The target is WD repeat-containing protein 53 from a mollusc, possibly a single domain of it; WD repeats typically fold into a ring of β-sheet blades called a propeller.

Target sequence: MTTLLSSGHTESVLSVDVSSDGKLIASGGEGGEICAWSIEGTLLHKSVHPDTDCTSVCFASLSNNLYVSTEDKIIIYDIRNLSQPVETLSGNQEEINQLVLDEKEKFLGACDDSGEIKIFDLQEKRVYKTLRHKHTNICATACFRPKKPWEIFTGGLDSKLIHWDFSRPKCLNQYNMQELQSNTSDTETYMVNPPFLHHLAASKNGKYLVGALENGILAVFDSSRKNIREVFSLYAHSQGVSQVHFVSDTKVLSGGNDCSIVLWDLEKSVSTETENDGTQAPAVNGGSEAANGSTQSHDAQNESVSHACKVTEIQHTGKINWMKPFLNNGCQHLAIADQSSNVTIMPLSI

The starting binder is a helical miniprotein of 83 residues.

Starting binder sequence: MRLRRLFRELMDFDFDDVLEAIEKLYDGDDDDFAYAIEKIIKAVMNDGDVDKVVKDLDIREKRFVKKYLKQVLEDLKEKESEQ

Computed backbone of the complex, before any changes:
Amino acid sequence: MTTLLSSGHTESVLSVDVSSDGKLIASGGEGGEICAWSIEGTLLHKSVHPDTDCTSVCFASLSNNLYVSTEDKIIIYDIRNLSQPVETLSGNQEEINQLVLDEKEKFLGACDDSGEIKIFDLQEKRVYKTLRHKHTNICATACFRPKKPWEIFTGGLDSKLIHWDFSRPKCLNQYNMQELQSNTSDTETYMVNPPFLHHLAASKNGKYLVGALENGILAVFDSSRKNIREVFSLYAHSQGVSQVHFVSDTKVLSGGNDCSIVLWDLEKSVSTETENDGTQAPAVNGGSEAANGSTQSHDAQNESVSHACKVTEIQHTGKINWMKPFLNNGCQHLAIADQSSNVTIMPLSI
Amino acid sequence: MRLRRLFRELMDFDFDDVLEAIEKLYDGDDDDFAYAIEKIIKAVMNDGDVDKVVKDLDIREKRFVKKYLKQVLEDLKEKESEQ
């Protein structure tokens, strides 16, 4: 059953998160509005921080903390008493776009409009390191690398994905989405939007990293080795993609400006490529296969992979600002923030 | 709120100077974005209703409008300092 979280926000909702036990929902919006809700839709708390926007909310899973960005500040709440903020972290000099926690919740990453990422030490409650000088524009997203305690990925409106060791700190590699996308064929020449990188997600097992791009594409990387490697693109949305999330190690949700939400099974790309591997026919290579110059373009390959990987598509009623998959009593659900002042909670048939 | 403040800052500049700075957006490879940003900036400058314009933008649009608006403002401030 779809539930609307209404009568809390008075402006657009920009971010939503769900506590690890699936019982609390936090939402942040324009006008500095922060709301907390029960899963049943009861408003439990509202606070307002005038002259700001609340761009990111982030529950801890190993503590009772809720992290909320307001402008360039981070407010820490204790979910057991939301009426009193516990502390404020400072360090960013421009508006924060996303808050992220590492796996052990020792560090909080905050990327901002300057292109910097502040890494906060959550025990010391201060900036540990600043990742600077590599993004030439707004840093929109960050994603700590699973199983690599000192590594983080960042993305932004310079169309770059940057791989960091945040402890040194050092840029280990960078990937320009414009250059990667330009290797595709004719369809890419018709896209006028630079492939700004809006959101990153990594599978928990560390095998995949997926980037959500302004041109409607999901860039899929193999992240199983030291250096990541792009393996294919999914032609996911007819407009920019704002959100990507893993719901399992191999299944990804994407949401975009075309108001659609799409479920992908990344294993289907491998299945189409490897289905012939079990038919060993070694010595018959003497026959020249029809050397028909059927060199599939990268677009034809990616369209085929996109078709194979697509599981289902859901039409939403608005453009997606943020979404968060979560489990409630073992059943998959999705929380959606769009341009309305509501949050939508819906079950997923997965 | 950063985007609203950037627009309000823009409104303190002379409209002809703003138009000139917008033309520099077309020097990049992003002509369709430059055109979209030009229309948004002109709507704000002519109407003055920053809140209405900002409310019509989703999070993705807010990001790229911030990107280009910052570029326009930086060009305007650079021109002002040269005088």

Helix 5 of the binder, roughly residues 59 to 70, lies across the middle of the site. It is rich in arginine and lysine, and the target offers many acids to meet them: Lys62 pairs with the target's Glu30, Lys66 with its Glu95 and Asp113, and Lys70 with its Glu94. At one edge, the binder's N-terminal segment, residues 1 to 5, sits near the target's Asp51, Thr52, Glu71 and Glu95. At another, the binder's Phe33 rests against the target's Asn193, Pro194, Phe196 and Glu214. The loop before helix 5 meets the target's Asn257, Lys319 and Gln339.

Each candidate below alters the incumbent, the best design so far, and replaces it only if predicted to bind better. Structures and outcomes alike are computed by a prediction model; no experiment has confirmed any of them.

## Candidate 1: positions 1, 58 and 63

Problem: Three mutations come together: methionine 1 to isoleucine, aspartate 58 to leucine, and arginine 63 to lysine. In the incumbent, Met1 sits on the target's Asp51 and Thr52, and its backbone hydrogen-bonds to the target's Asp53. Asp58 hydrogen-bonds to the target's Asn257, and Arg63 to its His198. Classify the effect of the trio on predicted interface affinity: enhancing, neutral, or detrimental?

Solution: Detrimental, by a large predicted margin; the incumbent stays. The model no longer places the binder with confidence, so there are no new contacts to read. Leucine has no polar side-chain group with which to replace the bond to the target's Asn257, which may contribute, but the trio cannot be untangled.

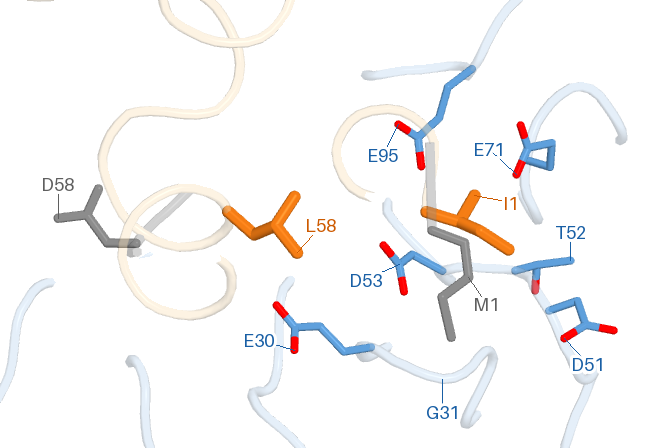
Methionine 1 to isoleucine and aspartate 58 to leucine, laid onto the earlier design's pose, with the target's Asp51, Thr52 and Asp53 among the residues drawn; old side chains are gray, new ones orange and target residues blue. In every panel, a dashed line is a polar contact in that particular model; the text goes by what most predictions agree on, which may be fewer bonds.

## Candidate 2: positions 55 and 62

Problem: Lysine 55 to asparagine joins lysine 62 to aspartate. Lys55, in helix 4, only grazes the target's Glu11 and Gln339. Lys62, in helix 5, forms a salt bridge with the target's Glu30. Indicate whether the pair raises, lowers, or preserves predicted binding to the target.

Solution: It lowers it, and by a wide margin in the prediction; the incumbent stays. Again no dependable pose emerges. A plausible reason is charge: aspartate 62 would set a negative group near the target's negative Glu30, where lysine had offered a positive one. The mutation at 55 was not tested separately.

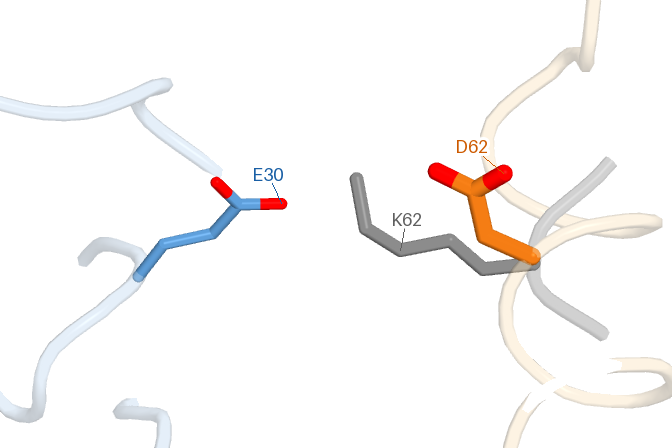
Lysine 62 to aspartate, with the target's Glu30.

## Candidate 3: position 57

Problem: Leucine 57 to methionine is a single mutation in the loop before helix 5. Leu57 makes only slight contact with the target's Gln339. True or false: this variant is predicted to bind the target less tightly than the incumbent does.

Solution: False; predicted binding is roughly equal, and the incumbent stays. Met57 makes the same slight contact with the target's Gln339. Both side chains are hydrophobic and similar in size, which probably explains why so little changes.

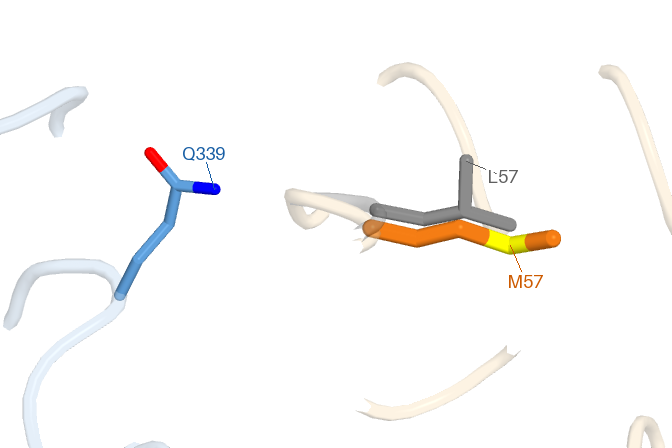
Leucine 57 to methionine, with the target's Gln339.

## Candidate 4: positions 59 and 60

Problem: Isoleucine 59 to serine is paired with arginine 60 to tyrosine, both at the start of helix 5. Ile59 lies against the target's Asn321 and hydrogen-bonds to it through its backbone. Arg60 forms a salt bridge with the target's Glu214 and also touches its His198, Gly240 and Asn257. Classify the effect of the pair on predicted interface affinity: enhancing, neutral, or detrimental?

Solution: Detrimental, plainly, in the prediction; the incumbent stays. Ser59 still hydrogen-bonds to the target's Asn321, but Tyr60 keeps only the target's His198. The whole pose shifts, and the binder's Phe33 loses the target's Phe196. Tyrosine lacks arginine's positive charge, so the lost pairing with the target's Glu214 may matter, though the two mutations are not separated.

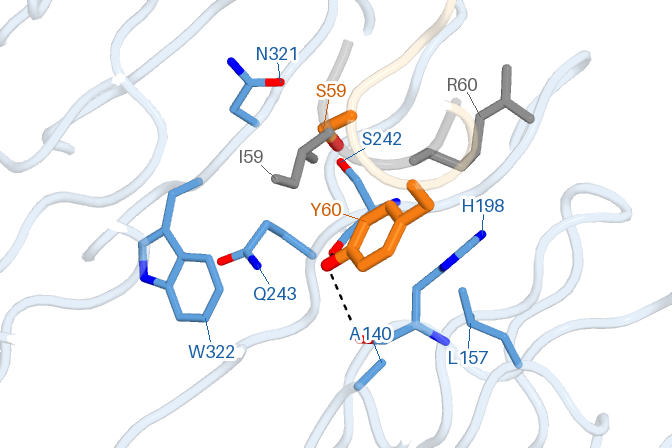
Arginine 60 to tyrosine and isoleucine 59 to serine, with the target's His198, Ser242, Asn321 and Trp322 among the residues drawn.

## Candidate 5: position 64

Problem: Phenylalanine 64 to isoleucine is a single mutation in helix 5. Phe64 rests on the target's Phe196. Indicate whether it raises, lowers, or preserves predicted binding to the target.

Solution: It raises it, by a plain predicted margin, and isoleucine 64 enters the incumbent. Ile64 still rests on the target's Phe196, while the binder's Arg4 loses its salt bridge with the target's Glu30. These contacts do not account for the gain. Perhaps a smaller hydrophobic side chain fits more comfortably here.

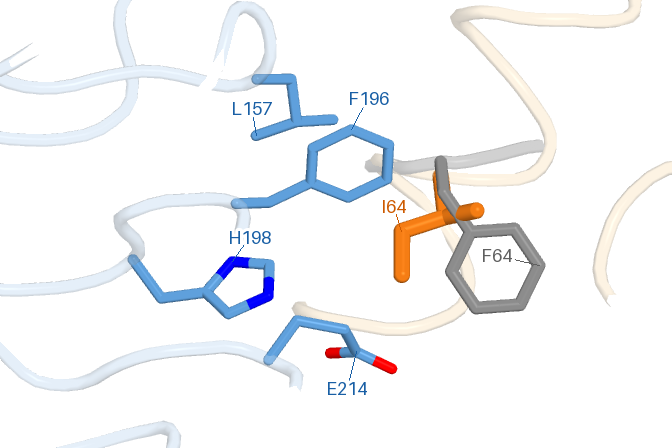
Phenylalanine 64 to isoleucine, with the target's Leu157, Phe196, His198 and Glu214.

## Candidate 6: position 2

Problem: Arginine 2 to histidine changes the N-terminal segment. Arg2 now forms a salt bridge with the target's Glu71 and lies against its Glu94 and Glu95. True or false: this variant is predicted to bind the target less tightly than the incumbent does.

Solution: False; predicted binding is roughly equal, and the incumbent stays. His2 makes only faint contact with the target's Asp53 and Glu71, and the binder's Phe33 gives up the target's Asn193 and Glu214. Arg4, however, regains its salt bridge with the target's Glu30, which may offset some of the loss.

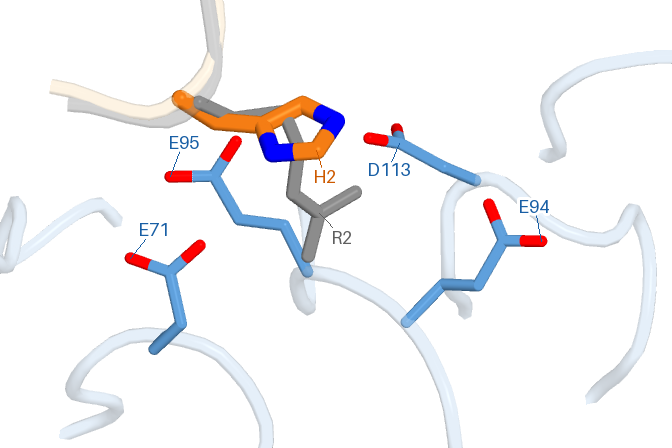
Arginine 2 to histidine, with the target's Glu71, Glu94, Glu95 and Asp113.

## Candidate 7: positions 33, 66 and 67

Problem: Phenylalanine 33 to valine, lysine 66 to glutamate and lysine 67 to proline arrive together. Phe33 covers the target's Asn193, Pro194, Phe196 and Glu214. Lys66 forms salt bridges with the target's Glu95 and Asp113. Lys67 lies against the target's Asn137, Leu157 and Phe196, and its side chain hydrogen-bonds to the backbone of Leu157. Classify the effect of the trio on predicted interface affinity: enhancing, neutral, or detrimental?

Solution: Detrimental, with a large predicted loss; the incumbent stays. The model finds no binding pose it can trust. Glutamate 66 would face two target acids with a like charge, a likely source of trouble, but the trio does not show how much each mutation costs.

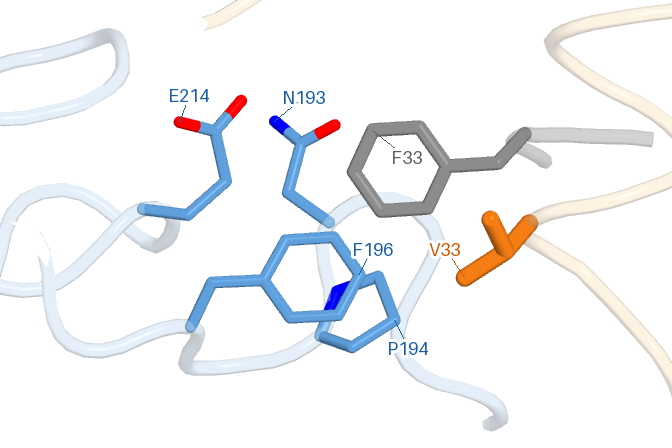
Phenylalanine 33 to valine, with the target's Asn193, Pro194, Phe196 and Glu214.

## Candidate 8: positions 61 and 68

Problem: Glutamate 61 to glutamine is combined with tyrosine 68 to leucine, both in helix 5. Glu61 forms a salt bridge with the target's Lys319 and hydrogen-bonds to its Asn257. Tyr68 brushes the target's Phe196. Indicate whether the pair raises, lowers, or preserves predicted binding to the target.

Solution: It lowers it, plainly, in the prediction; the incumbent stays. Gln61 has only a weak contact with the target's Lys319, and Leu68 has no lasting one. The binder's Asp58 picks up a salt bridge with that lysine, but Phe33 loses the target's Pro194 and Phe196. Glutamine is uncharged and cannot form the salt bridge, a probable part of the cost.

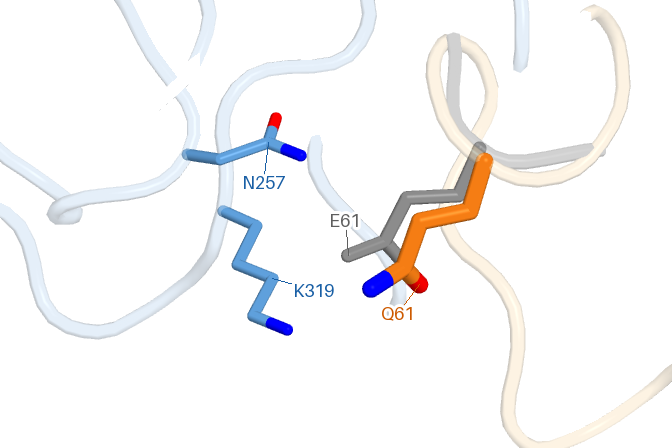
Glutamate 61 to glutamine, with the target's Asn257 and Lys319.

## Candidate 9: positions 4, 59 and 67

Problem: The mutations are arginine 4 to glutamine, isoleucine 59 to valine, and lysine 67 to glutamate. Arg4 sits loosely near the target's Glu11 and Glu30. Ile59 lies against the target's Leu14 and Asn321, with a backbone hydrogen bond to Asn321. Lys67 touches the target's Asn137, Leu157 and Phe196, and its side chain hydrogen-bonds to the backbone of Leu157. True or false: this variant is predicted to bind the target less tightly than the incumbent does.

Solution: True; it is predicted to bind far less tightly, and the incumbent stays. Val59 keeps every contact of Ile59, while Gln4 has none that lasts. Glu67 holds only the target's Asn137, and the binder's Phe33 loses the target's Pro194 and Phe196. The contacts hint that position 67, where the charge is reversed, matters most, but the trio leaves that unproven.

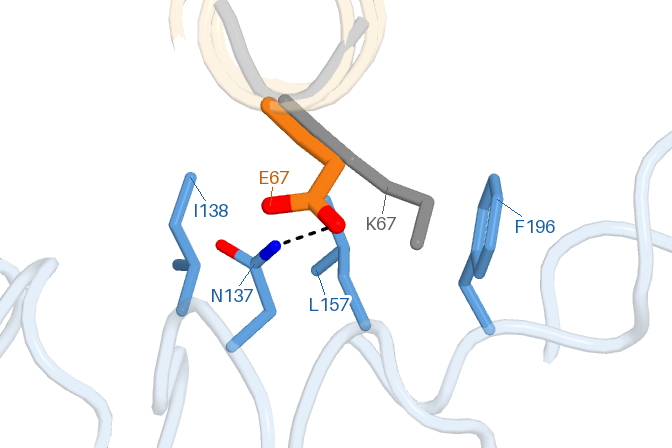
Lysine 67 to glutamate, with the target's Asn137, Ile138, Leu157 and Phe196.

## Candidate 10: position 5

Problem: Arginine 5 to lysine is a single mutation in helix 1. Arg5 forms a salt bridge with the target's Glu71. Classify its effect on predicted interface affinity: enhancing, neutral, or detrimental?

Solution: Neutral, in the prediction; the incumbent stays. Lys5 makes no steady contact, and the binder's Arg63 loses a hydrogen bond to the target's Asn97. Lysine keeps the positive charge, so some general attraction to the acidic surroundings may survive.

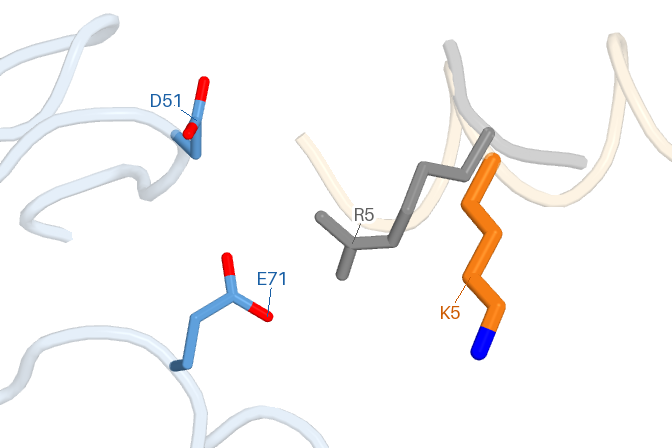
Arginine 5 to lysine, with the target's Asp51 and Glu71.

## Candidate 11: position 68

Problem: Tyrosine 68 to histidine is tested alone. Tyr68 makes light contact with the target's Phe196. Indicate whether it raises, lowers, or preserves predicted binding to the target.

Solution: It lowers it, plainly, in the prediction; the incumbent stays. His68 has no steady contact. The binder's Arg4 gains a salt bridge with the target's Glu30, but Phe33 loses the target's Glu214 and Arg63 loses its Asn97. Histidine is smaller and more polar than tyrosine, so it may suit the target's Phe196 less well, though so light a contact explains the drop only in part.

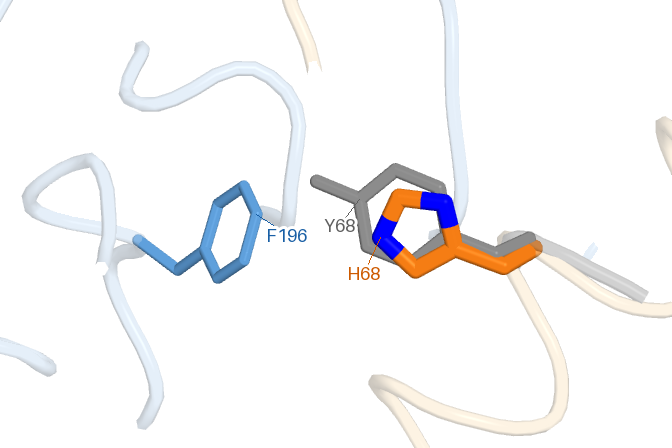
Tyrosine 68 to histidine, with the target's Phe196.

## Candidate 12: positions 32, 64 and 70

Problem: Aspartate 32 to phenylalanine, isoleucine 64 to leucine and lysine 70 to glutamine are made together. Asp32 skims the target's Val192 and Asn193, Ile64 rests on its Phe196, and Lys70 forms a salt bridge with its Glu94. True or false: this variant is predicted to bind the target less tightly than the incumbent does.

Solution: True; it is predicted to bind less tightly, by a plain margin, and the incumbent stays. Phe32 and Gln70 find no steady partner, and Leu64 moves to the target's Leu157. The neighboring Phe33 loses the target's Asn193, Pro194 and Glu214. Uncharged glutamine cannot pair with the target's Glu94, which may be one cause among several.

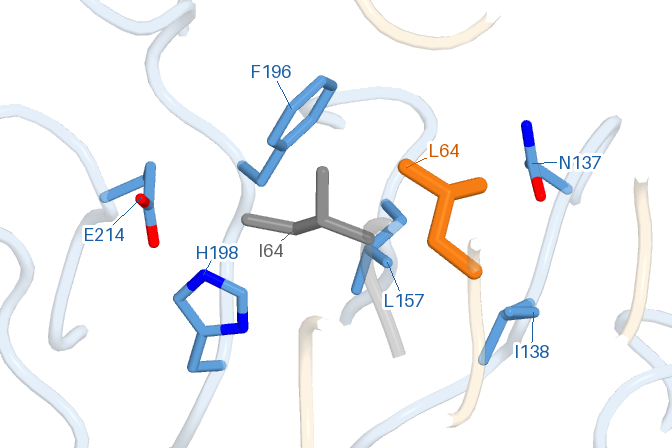
Isoleucine 64 to leucine, with the target's Leu157, Phe196, His198 and Glu214 among the residues drawn.

## Candidate 13: positions 58 and 63

Problem: Aspartate 58 to serine is paired with arginine 63 to threonine. Asp58 lies against the target's Lys319 and Gln339. Arg63 hydrogen-bonds to the target's Asn97 and also touches its Ile138, Ala140 and Leu157. Classify the effect of the pair on predicted interface affinity: enhancing, neutral, or detrimental?

Solution: Enhancing, plainly, in the prediction; serine 58 and threonine 63 both enter the incumbent. Ser58 hydrogen-bonds to the target's Asn257 and still touches its Lys319. Thr63 settles on the target's Ile138 and Leu157. Elsewhere, the binder's Arg60 gains a side-chain hydrogen bond to the backbone of the target's His198. Threonine's small, partly hydrophobic side chain may suit Ile138 and Leu157, but the pair shares the credit.

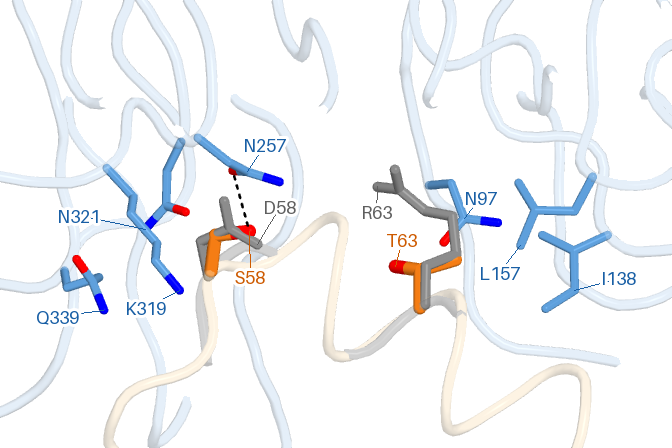
Arginine 63 to threonine and aspartate 58 to serine, with the target's Ile138, Leu157, Asn257 and Lys319 among the residues drawn.

## Candidate 14: positions 4, 56 and 60

Problem: Arginine 4 to glutamine, aspartate 56 to asparagine and arginine 60 to phenylalanine come together. Arg4 forms a salt bridge with the target's Glu11. Asp56 hydrogen-bonds through its backbone to the target's Lys319 and Gln339. Arg60 lies against the target's His198 and Ser242, and its side chain hydrogen-bonds to the backbone of both. Indicate whether the trio raises, lowers, or preserves predicted binding to the target.

Solution: It lowers it, plainly, in the prediction; the incumbent stays. Gln4 has only loose contacts, Asn56 keeps the backbone bond to the target's Lys319 alone, and Phe60 keeps only its His198. The pose shifts, and Ser58 loses the target's Asn257. Phenylalanine's side chain cannot hydrogen-bond as arginine's does, a likely contributor, though not an isolated one.

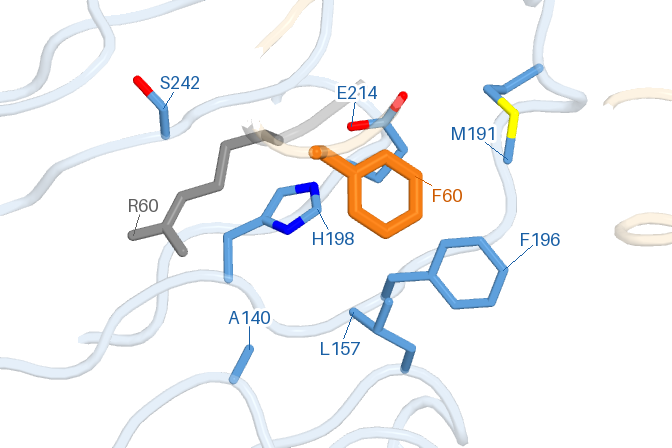
Arginine 60 to phenylalanine, with the target's His198, Glu214 and Ser242 among the residues drawn.

## Candidate 15: positions 58 and 70

Problem: Serine 58 to glycine joins lysine 70 to glutamate. Ser58 hydrogen-bonds to the target's Asn257 and touches its Lys319. Lys70 forms a salt bridge with the target's Glu94, and its side chain hydrogen-bonds to the backbone of Asp113. True or false: this variant is predicted to bind the target less tightly than the incumbent does.

Solution: True; it is predicted to bind far less tightly, and the incumbent stays. Gly58 only skims the target's Lys319 and Asn321, and Glu70 makes no steady contact. Arg60 also loses its hydrogen bonds to the backbone of the target's His198 and Ser242. Glutamate 70 would repel the target's Glu94, which probably hurts, but the loss of serine 58 is mixed in.

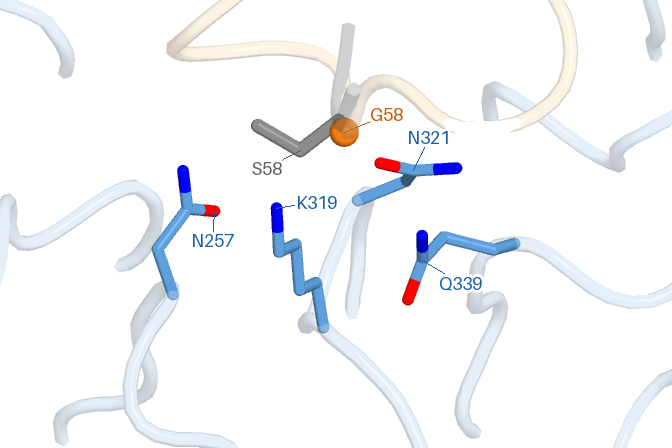
Serine 58 to glycine, with the target's Asn257, Lys319, Asn321 and Gln339.

## Candidate 16: positions 2, 29 and 59

Problem: The mutations are arginine 2 to threonine, aspartate 29 to glutamate, and isoleucine 59 to leucine. Arg2 lies against the target's Glu95, and Asp29 has no steady contact. Ile59 rests on the target's Leu14 and Asn321, with a backbone hydrogen bond to Asn321. Classify the effect of the trio on predicted interface affinity: enhancing, neutral, or detrimental?

Solution: Enhancing, plainly, in the prediction; all three mutations enter the incumbent. Thr2 touches the target's Thr52, and Glu29 remains without contact. Leu59 keeps its earlier partners and adds the target's Trp322. Arg4 regains its salt bridge with the target's Glu30. The added hydrophobic contact with Trp322 is a reasonable source of the gain, but the trio does not isolate it.

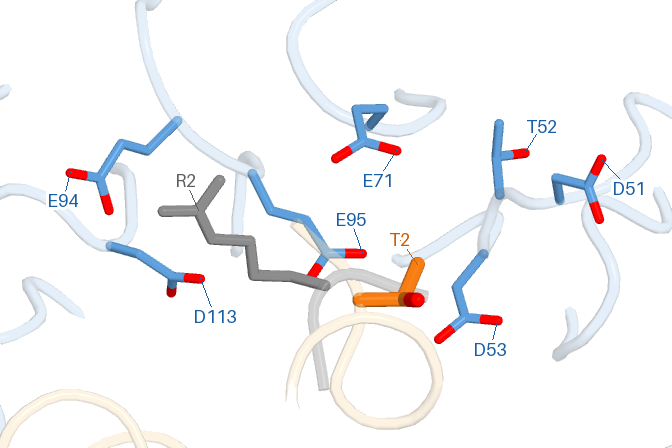
Arginine 2 to threonine, with the target's Thr52, Glu71, Glu94 and Glu95 among the residues drawn.

## Candidate 17: position 34

Problem: Alanine 34 to proline is a single mutation in helix 3, beside Phe33. Ala34 has no steady contact with the target. Indicate whether it raises, lowers, or preserves predicted binding to the target.

Solution: It preserves it, in the prediction, and the incumbent stays with alanine 34. Pro34 does reach the target's Pro194 and Phe196, but Phe33 loses Phe196 and Arg4 loses its salt bridge with the target's Glu30. These gains and losses may roughly cancel.

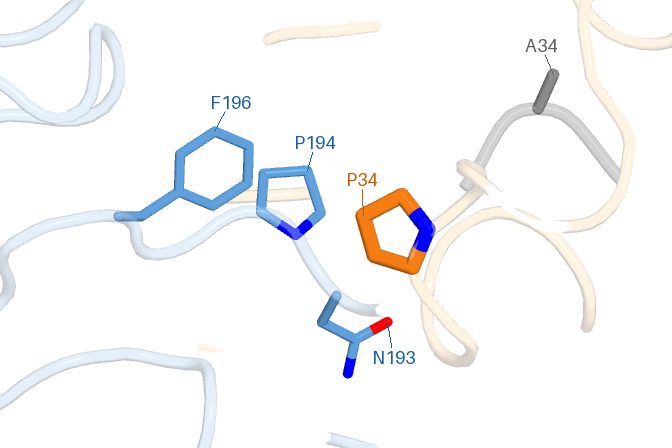
Alanine 34 to proline, with the old binder laid onto the new pose and the target's Asn193, Pro194 and Phe196.

## The final design

The best design overall is the incumbent left by candidate 16. It carries threonine 2, glutamate 29, serine 58, leucine 59, threonine 63 and isoleucine 64, and it is predicted to bind far better than the starting design.

Final binder sequence: MTLRRLFRELMDFDFDDVLEAIEKLYDGEDDDFAYAIEKIIKAVMNDGDVDKVVKDLSLREKTIVKKYLKQVLEDLKEKESEQ

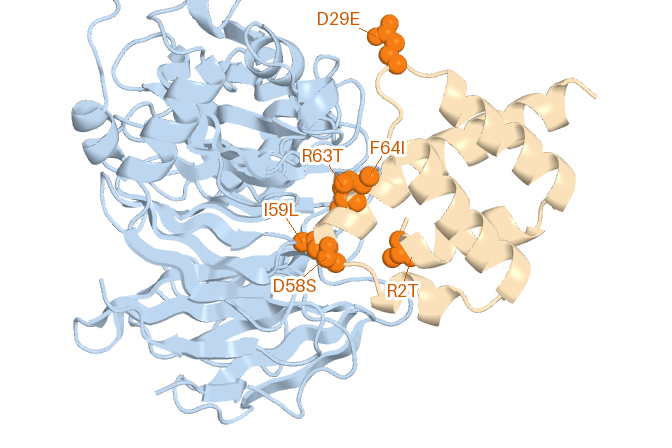
The whole final complex, with the target in pale blue, the binder in pale orange, and the side chains that differ from the start as orange spheres.

## What this target wants from a binder

The predictions favor a helix with a positive face. Lysines at 62, 66, 67 and 70 meet the target's Glu30, Glu95, Asp113 and Glu94, or the backbone of Leu157 and Asp113. Every acidic replacement there falls in a candidate predicted to be far worse, though always alongside other mutations. Arginine at 60 also looks worth keeping, since tyrosine and phenylalanine both appear in weaker candidates. Glutamate 61 is the useful exception: it faces the target's Lys319.

Between these charges, the predictions favor fitted hydrophobic side chains. Isoleucine at 64 beats phenylalanine in a direct test. Leucine at 59, near the target's Leu14 and Trp322, and threonine at 63, near its Ile138 and Leu157, belong to improved combinations. Tyrosine at 68 is better kept than changed to histidine, even though its contact is light. Phenylalanine 33 covers the target's Pro194 and Phe196; its only replacement, valine, was tested in a failing trio. At 58, a small polar serine looks best, with leucine and glycine both in much weaker combinations.

The edges are more forgiving. Position 2 accepts histidine, position 5 accepts lysine, and positions 34 and 57 tolerate the single changes tried. The predictions therefore favor keeping helix 5's charge pattern intact, avoiding acids opposite the target's acids, and refining the hydrophobic fit in between.